The target is an AraC family transcriptional regulator from Clostridium perfringens: MVREIINYLKENYKEEISIDHICNHVAFSKYYTCRTFKKVTGQTILDYINHIRCINARNLILYNGYTISESAYKSGFNNLSYFSKTYKKYMGLLPSEEKNT

The starting binder is a nanobody: QVQLVETGGGLVQAGGSLRLSCAASGNTSNIDAMGWYRQAPGKQRELVAAIFVSGRTFYADSVQGRFTISRDNAKNAVYLQMNSLTPEDTAVYFCNAQAYNPRRPGYYDEYWGQGTQVTVSS

Predicted starting complex, target first:
Amino acid sequence: MVREIINYLKENYKEEISIDHICNHVAFSKYYTCRTFKKVTGQTILDYINHIRCINARNLILYNGYTISESAYKSGFNNLSYFSKTYKKYMGLLPSEEKNT
Amino acid sequence: QVQLVETGGGLVQAGGSLRLSCAASGNTSNIDAMGWYRQAPGKQRELVAAIFVSGRTFYADSVQGRFTISRDNAKNAVYLQMNSLTPEDTAVYFCNAQAYNPRRPGYYDEYWGQGTQVTVSS
């Protein structure tokens, strides 16, 4: 189950993802799916998605010539305020600080 | 500090077209992205389209090829041309602006319009 969820997230993180769609994909209840994923991985499904999205956004910013805002939206974020906070949480610095290193 | 006013919503039959407009006023100099979101009854607000200061655009998969976002910099206005509408497009459409915050470098402020109803009848 958890490996299936991770594979689904890796293939779909750029799109809007709902817990209901994930539960339908793996054919388990929402409660069981969320609890088991966190127990096994130590992260919520949302945390995992956000981390993958931040990794992709970093590559777009650093190596593909996209602006910060374009990189966020192309990585599946739909809110720049949320993106900036989330990026700092998982990557250790703000997106604007990446090119200063 | 930024005010957003949507116009152009209404009732349209399936297969029809609408054009939404969003005018931005106030302190608009730090706007980095503008876009359209929609919320159908009982559903979460979802991104429909965005346009960046670079002029590049982004579209949700569900509207790709049917909707076109554009901008008039002289008027500080953003438009959403919606073609080939279906009942699934029925929602309140919100204009959104995301502005760089000069007092907190690297952070953004978010502004929303009041929303405009789009209803697509079969």
């Amino acid at each position: 189950m958890v490996r299936e969820i991770i594979n689904y997230l890796k293939e779909n993180y750029k799109e809007e993802i709902s817990i209901d769609h994930i539960c339908n994909h793996v054919a388990f209840s929402k409660y069981y799916t969320c609890r088991t994923f966190k127990k096994v991985t130590g992260q919520t499904i949302l945390d995992y998605i956000n981390h993958i999205r931040c990794i992709n956004a970093r590559n777009l910013i650093l190596y593909n010539g996209y602006t910060i805002s374009e990189s966020a939206y192309k990585s599946g974020f739909n809110n720049l305020s949320y993106f900036s906070k989330t990026y700092k949480k998982y990557m250790g610095l703000l997106p604007s600080e990446e090119k200063n290193t | 500090q930024v005010q957003l006013v949507e116009t152009g919503g209404g009732l349209v039959q399936a297969g029809g077209s609408l054009r939404l407009s969003c005018a931005a006023s106030g302190n608009t100099s730090n706007i980095d992205a503008m876009g359209w979101y929609r919320q159908a009854p009982g559903k979460q607000r979802e991104l429909v389209a965005a346009i960046f200061v670079s002029g590049r655009t982004f579209y949700a998969d569900s509207v790709q090829g049917r909707f076109t976002i554009s901008r008039d910099n002289a008027k500080n206005a953003v438009y959403l041309q919606m073609n080939s509408l279906t009942p699934e497009d029925t929602a309140v459409y919100f204009c959104n602006a995301q502005a760089y915050n000069p007092r907190r470098p690297g952070y953004y402020d978010e502004y929303w319009g009041q929303g405009t109803q789009v209803t697509v009848s079969s």

The site centres on two helical stretches of the target, one carrying Ser69, Glu70 and Tyr73, the other Leu80, Ser81, Ser84 and Lys85, with Asn78 and Asn79 in the loop between. The binder's CDR2 loop faces the first stretch and its CDR3 the second. Numbering runs sequentially along each chain, not by an antibody scheme. All structures and binding effects here are computed, not measured.

Round 1. Binder Phe52, in CDR2, rests against target Ser69, Glu70 and Tyr73. Is the Phe52Leu variant predicted to bind less well than the starting design?

Result: No, it is predicted to bind better, and the mutation is kept. Leucine touches the same residues, so a ring is not essential here. Its smaller size may let the binder settle differently: binder Gln98 gains a hydrogen bond to the target Ser81 backbone, although binder Asp32 and Tyr37 lose bonds to target Ser69 and Tyr73.

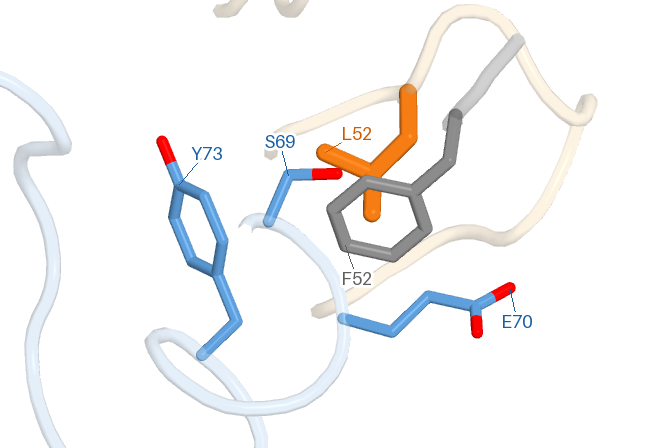
Phe52Leu beside target Ser69, Glu70 and Tyr73, with the old side chain gray, the new one orange and target residues blue. The close-ups each come from a single predicted structure, whose polar contacts are dashed; the text follows the consensus of the predictions, so the two can differ.

Round 2. Binder Phe58, in CDR2, touches target Tyr73 and Lys74. In CDR3, the Gly106 and Tyr108 backbones hydrogen-bond to target Ser84 and Ser81 respectively, and Tyr108 lies against target Leu80. Does Phe58Leu + Gly106Ser + Tyr108Ser leave predicted binding increased, decreased or unchanged?

Result: Greatly decreased, with no reliable placement on the target. Removing two aromatic rings probably costs packing, but the mutations cannot be judged separately.

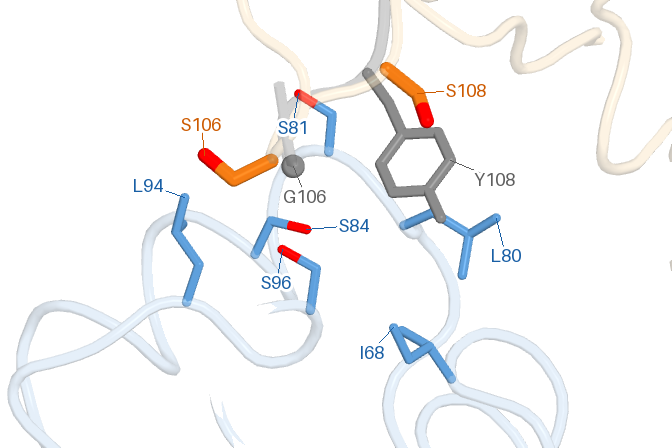
Tyr108Ser and Gly106Ser overlaid on the earlier pose, near target Leu80, Ser81 and Ser84.

Round 3. Binder Leu52 and Phe58 both lean on target Tyr73. Is Leu52Trp + Phe58Tyr expected to be a poorer binder than the best design so far?

Result: Yes, a far poorer one in the prediction, and its position is uncertain. Tryptophan may be too bulky against this helix, though the added hydroxyl at 58 could also matter.

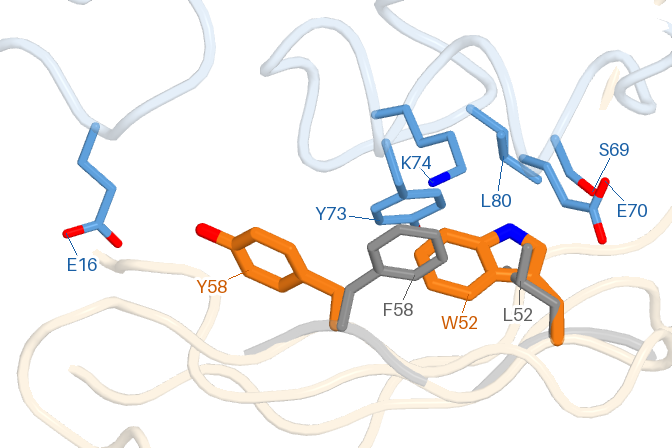
Leu52Trp + Phe58Tyr overlaid on the earlier pose, near target Glu70, Tyr73 and Lys74.

Round 4. Binder Gly106 and Tyr108 meet the target's Ser81 helix, and Glu110, also in CDR3, hydrogen-bonds to target Asn79. Is Gly106Asp + Tyr108Asp + Glu110Asp predicted to bind less well than the best design so far?

Result: Yes, far less well, and the model finds no dependable arrangement. Clustered carboxylates may repel one another, and aspartate offers little nonpolar surface to target Leu80.

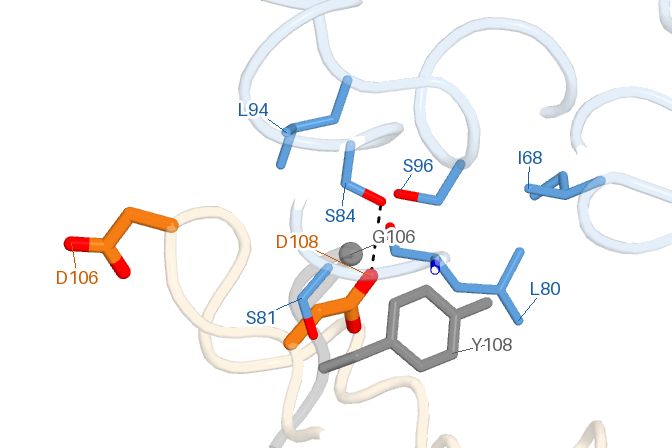
Tyr108Asp and Gly106Asp near target Leu80, Ser81 and Ser84.

Round 5. Binder Asp32, in CDR1, only grazes target Leu80, while Val53, in CDR2, makes no lasting contact. Is predicted binding increased, decreased or unchanged by Asp32Glu + Val53Ser?

Result: Increased, and both mutations are carried forward. Glu32 hydrogen-bonds to target Ser69 and rests against it and Leu80, while Ser53 stays out of steady contact. Glutamate's extra reach is the likely benefit, though it is not tested alone.

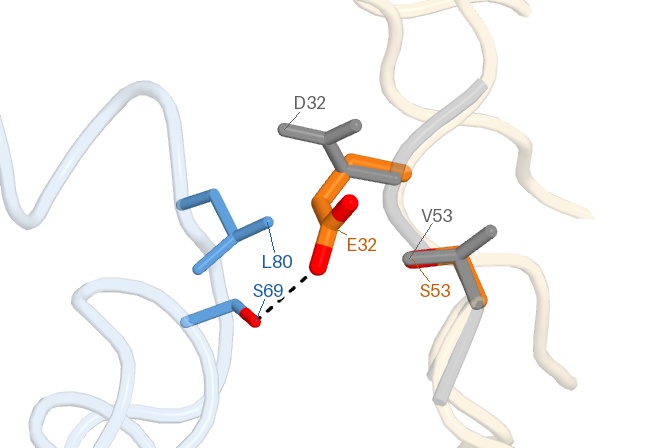
Asp32Glu + Val53Ser with target Ser69 and Leu80.

Round 6. Binder Tyr108 now lies along target Leu80, Ser81 and Ser84, and binder Glu110 touches target Asn79 and Ser81. Is Tyr108Trp + Glu110His modelled as a poorer binder than the best design so far?

Result: Yes, a poorer one. His110 keeps the hydrogen bond to target Asn79. Trp108 gains one to target Ser84, but both it and binder Gln98 lose their bonds to target Ser81. The larger rings may nudge CDR3 out of position.

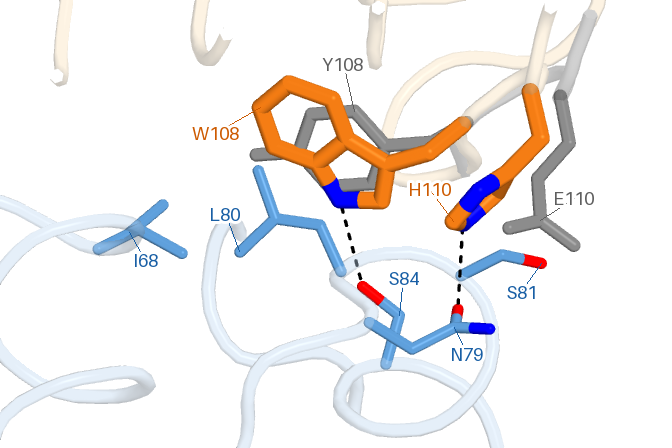
Tyr108Trp + Glu110His near target Asn79, Leu80, Ser81 and Ser84.

Round 7. Binder Tyr108 covers target Leu80, Ser81 and Ser84, bonding to Ser81 through its own backbone. Is Tyr108Phe predicted to bind less well than the best design so far?

Result: No, about as well, and tyrosine stays. Phenylalanine preserves these contacts, suggesting that the hydroxyl adds little in this design.

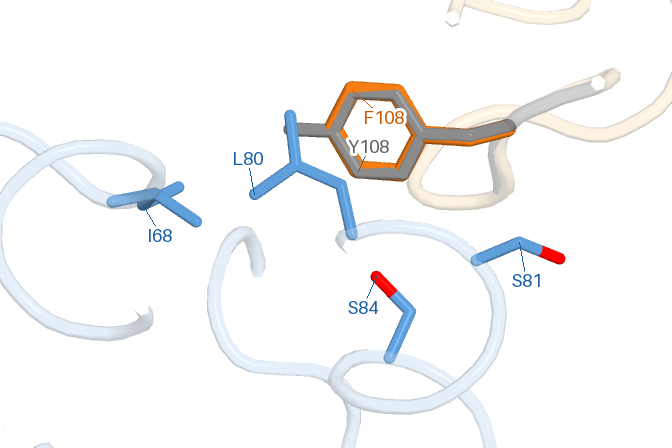
Tyr108Phe near target Leu80, Ser81 and Ser84.

Round 8. Binder Ser54, in CDR2, hydrogen-bonds to target Glu70, as binder Glu110 does to target Asn79. Gln98, in CDR3, bonds to target Tyr73 and the backbone of Leu80 and Ser81. Does Ser54His + Gln98His + Glu110Tyr leave computed binding increased, decreased or unchanged?

Result: Sharply decreased, with no trustworthy model of the complex. Rigid rings may be unable to reproduce these hydrogen bonds in the space available.

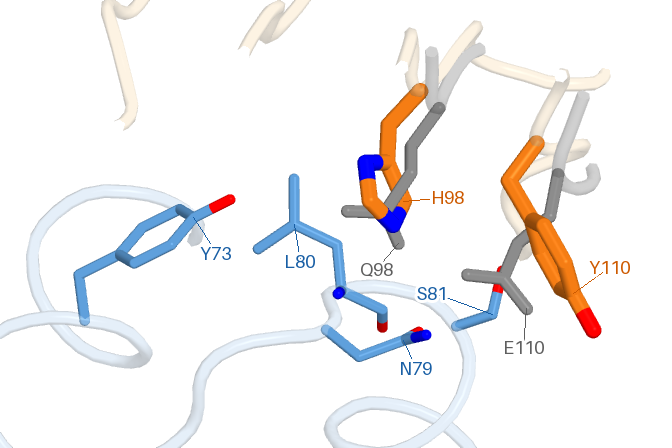
Gln98His and Glu110Tyr near target Tyr73, Asn79, Leu80 and Ser81.

Round 9. Binder Glu32 and Glu110 hydrogen-bond to target Ser69 and Asn79 respectively. Is Glu32Asn + Glu110Ala predicted to be a poorer binder than the best design so far?

Result: Yes, much poorer, and its contacts cannot be read reliably. Asparagine may be too short to hold Ser69 well, and alanine's side chain cannot hydrogen-bond.

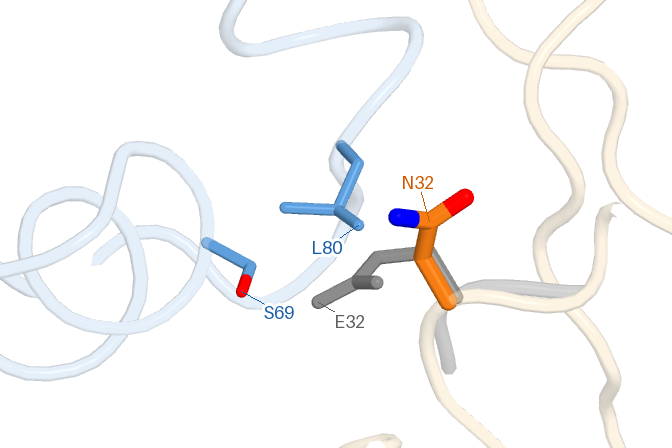
Glu32Asn beside target Ser69 and Leu80.

Round 10. Binder Ser54 bonds to target Glu70, while binder Phe58 and Gln98 both engage target Tyr73. Is Ser54His + Phe58Glu + Gln98Leu expected to bind less well than the best design so far?

Result: Yes, far less well, with no convincing fit in the model. Leucine lacks glutamine's hydrogen-bonding amide, and glutamate puts a charge where a ring was. Either could contribute, as could the histidine.

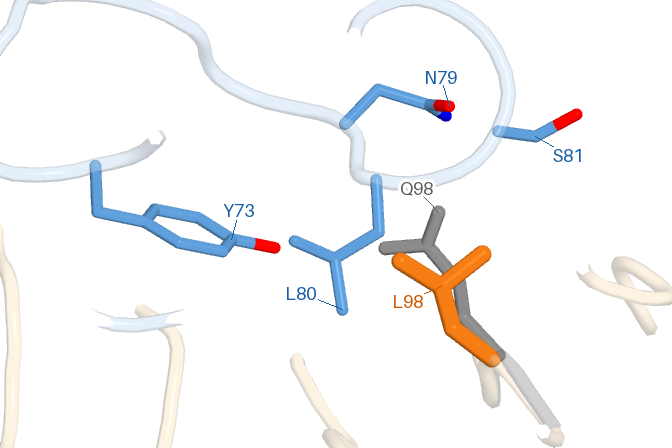
Gln98Leu overlaid on the earlier pose, near target Tyr73, Leu80 and Ser81.

Round 11. Binder Ala50 and Leu52, both in CDR2, sit against target Tyr73, to which binder Gln98 hydrogen-bonds. Is predicted binding increased, decreased or unchanged by Ala50Ser + Leu52Arg + Gln98Glu?

Result: Greatly decreased, and no clear binding mode emerges. Burying charged and polar groups around the tyrosine ring is probably costly, because they must shed water.

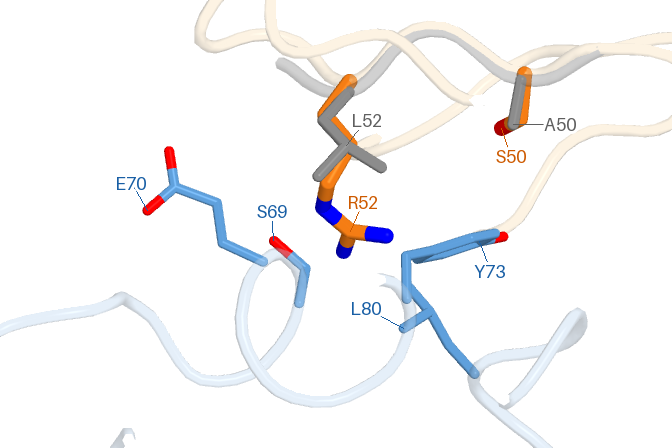
Leu52Arg and Ala50Ser overlaid on the earlier pose, near target Ser69, Glu70 and Tyr73.

Round 12. Binder Tyr107, in CDR3, rests on target Lys85 and Leu94, while binder Glu32 and Gln98 bond to target Ser69 and Tyr73. Is Glu32Asn + Gln98Lys + Tyr107Ser modelled as a poorer binder than the best design so far?

Result: Yes, far poorer, and it cannot be placed with confidence. Lost aromatic surface and disrupted hydrogen bonds are both plausible causes.

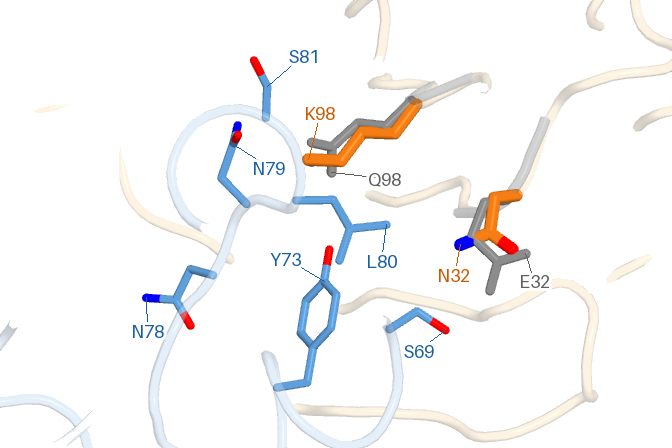
Gln98Lys and Glu32Asn overlaid on the earlier pose, near target Ser69, Tyr73 and Leu80.

Round 13. Binder Ala33, in CDR1, hardly reaches target Tyr73 and Leu80. Binder Leu52 touches target Ser69, Glu70 and Tyr73, and binder Glu110 bonds to target Asn79. Is Ala33Val + Leu52Phe + Glu110Gln predicted to bind less well than the best design so far?

Result: No, it is predicted to bind better, and all three mutations are kept. Val33 meets target Tyr73, Phe52 keeps leucine's partners, and Gln110 gives up the hydrogen bond. Binder Arg56 gains contact with target Tyr66 and a salt bridge to target Glu70. Fuller packing around Tyr73 may explain the gain. Since leucine wins in round 1, the preference at 52 may depend on its neighbours, or the other mutations may outweigh it.

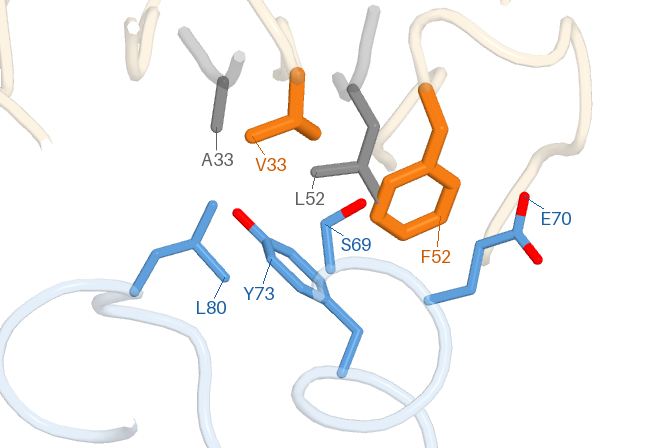
Leu52Phe and Ala33Val near target Ser69, Glu70, Tyr73 and Leu80.

Round 14. In the binder's CDR3, Arg104 has no lasting contact, Tyr107 spans target Ser81, Ser84, Lys85 and Leu94, and Gln110 brushes target Asn78 and Asn79. Does Arg104Ser + Tyr107Arg + Gln110Ala leave computed binding increased, decreased or unchanged?

Result: Decreased. None of the new residues holds a steady contact, and binder Glu32 and Tyr108 lose their hydrogen bonds to the target. Losing the broad ring at 107 is the likeliest cause, though it is not isolated.

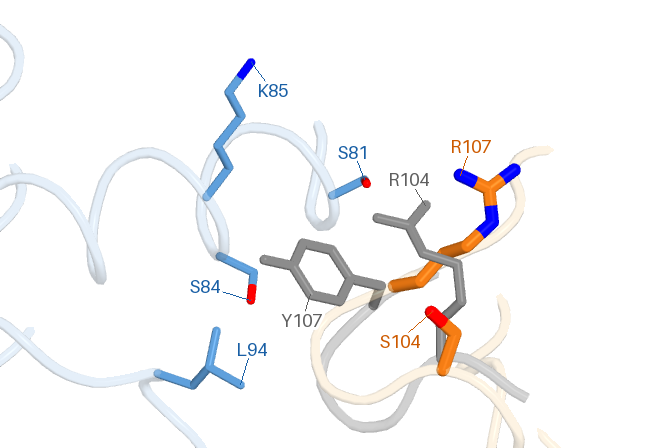
Tyr107Arg and Arg104Ser with target Ser81, Ser84, Lys85 and Leu94.

Round 15. Binder Pro105, in CDR3, skims target Leu94, and binder Tyr108 touches target Leu80 and bonds to Ser81. Is Pro105Tyr + Tyr108Phe expected to be a poorer binder than the best design so far?

Result: Yes, a poorer one. Tyr105 reaches target Ser96, but Phe108 lacks the Ser81 bond, and binder Tyr107 leaves target Ser81, Ser84 and Lys85. Tyr108Phe is neutral in round 7, so suspicion falls on removing a proline that may shape the loop.

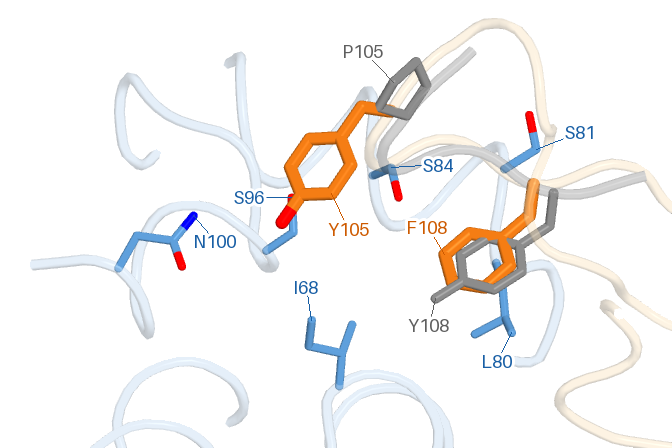
Pro105Tyr + Tyr108Phe near target Leu80, Ser81 and Ser96.

Round 16. Binder Val33 sits against target Tyr73. Is Val33Ile predicted to bind less well than the best design so far?

Result: Yes, far less well. Isoleucine adds contacts with target Ser69 and Leu80, and binder Tyr37 gains a hydrogen bond to target Tyr73, while binder Tyr107 loses touch with target Ser81. These changes do not explain so large a drop, though crowding is possible.

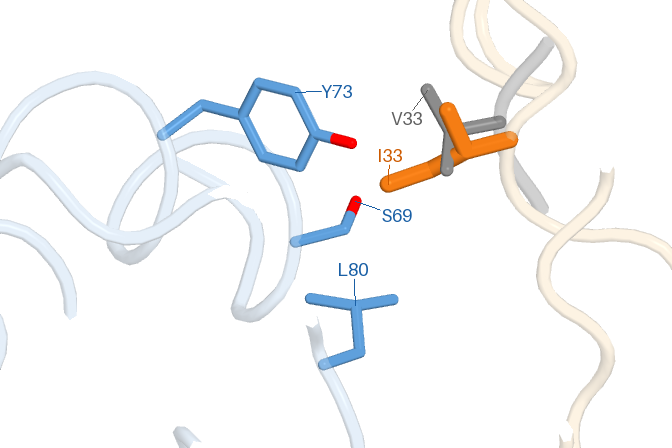
Val33Ile among target Ser69, Tyr73 and Leu80.

Round 17. Binder Arg56, in CDR2, touches target Tyr66 and forms a salt bridge with Glu70. The backbones of binder Gly106 and Tyr108 bond to target Ser84 and Ser81. Is predicted binding increased, decreased or unchanged by Arg56Leu + Gly106Ala + Tyr108Phe?

Result: Greatly decreased. Leu56 keeps the packing but loses the salt bridge, Ala106 trades the Ser84 bond for contact with target Leu94, and binder Tyr107 loses much of its footing. Phe108 retains its contacts, so the lost charge pair, a reshaped loop or both are probably responsible.

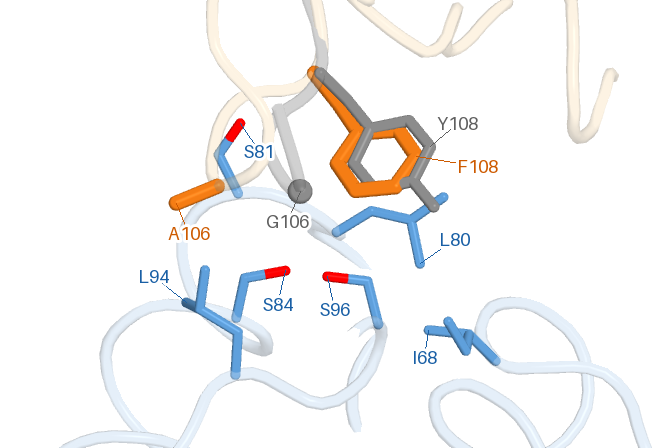
Tyr108Phe and Gly106Ala near target Leu80, Ser81, Ser84 and Leu94.

The best design overall comes from round 13 and differs from the start by Asp32Glu + Ala33Val + Val53Ser + Glu110Gln, with position 52 back to phenylalanine. It is predicted to bind far better than the start, with moderate confidence in the modelled interface.

Its sequence is: QVQLVETGGGLVQAGGSLRLSCAASGNTSNIEVMGWYRQAPGKQRELVAAIFSSGRTFYADSVQGRFTISRDNAKNAVYLQMNSLTPEDTAVYFCNAQAYNPRRPGYYDQYWGQGTQVTVSS

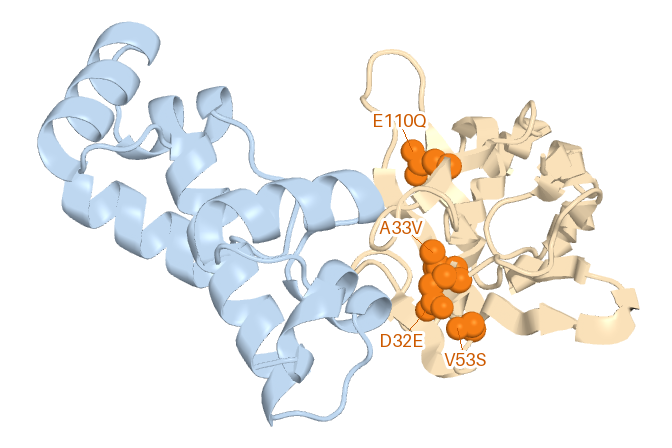
The final complex, with the target pale blue, the binder pale orange and side chains that differ from the start as orange spheres.

Around target Tyr73, the predictions favor a snug nonpolar surround, supplied by binder Val33, Leu47, Ala50, Phe58 and phenylalanine or leucine at 52. Size matters here, since even isoleucine at 33 fares much worse than valine. Nearby they favor polar partners: Glu32 for target Ser69, Ser54 and a positive Arg56 for target Glu70, and the amide of Gln98 for target Tyr73 and the backbone around Leu80.

Along the target's Ser81 helix, they favor a CDR3 that keeps Pro105, Gly106, Tyr107 and tyrosine, or perhaps phenylalanine, at 108. They disfavor variants that put charge or extra bulk against target Tyr73, replace binder Gln98, or swap the contacting rings for small or charged side chains. Most of these preferences come from combined mutations, so they are firmer for each patch than for any single residue.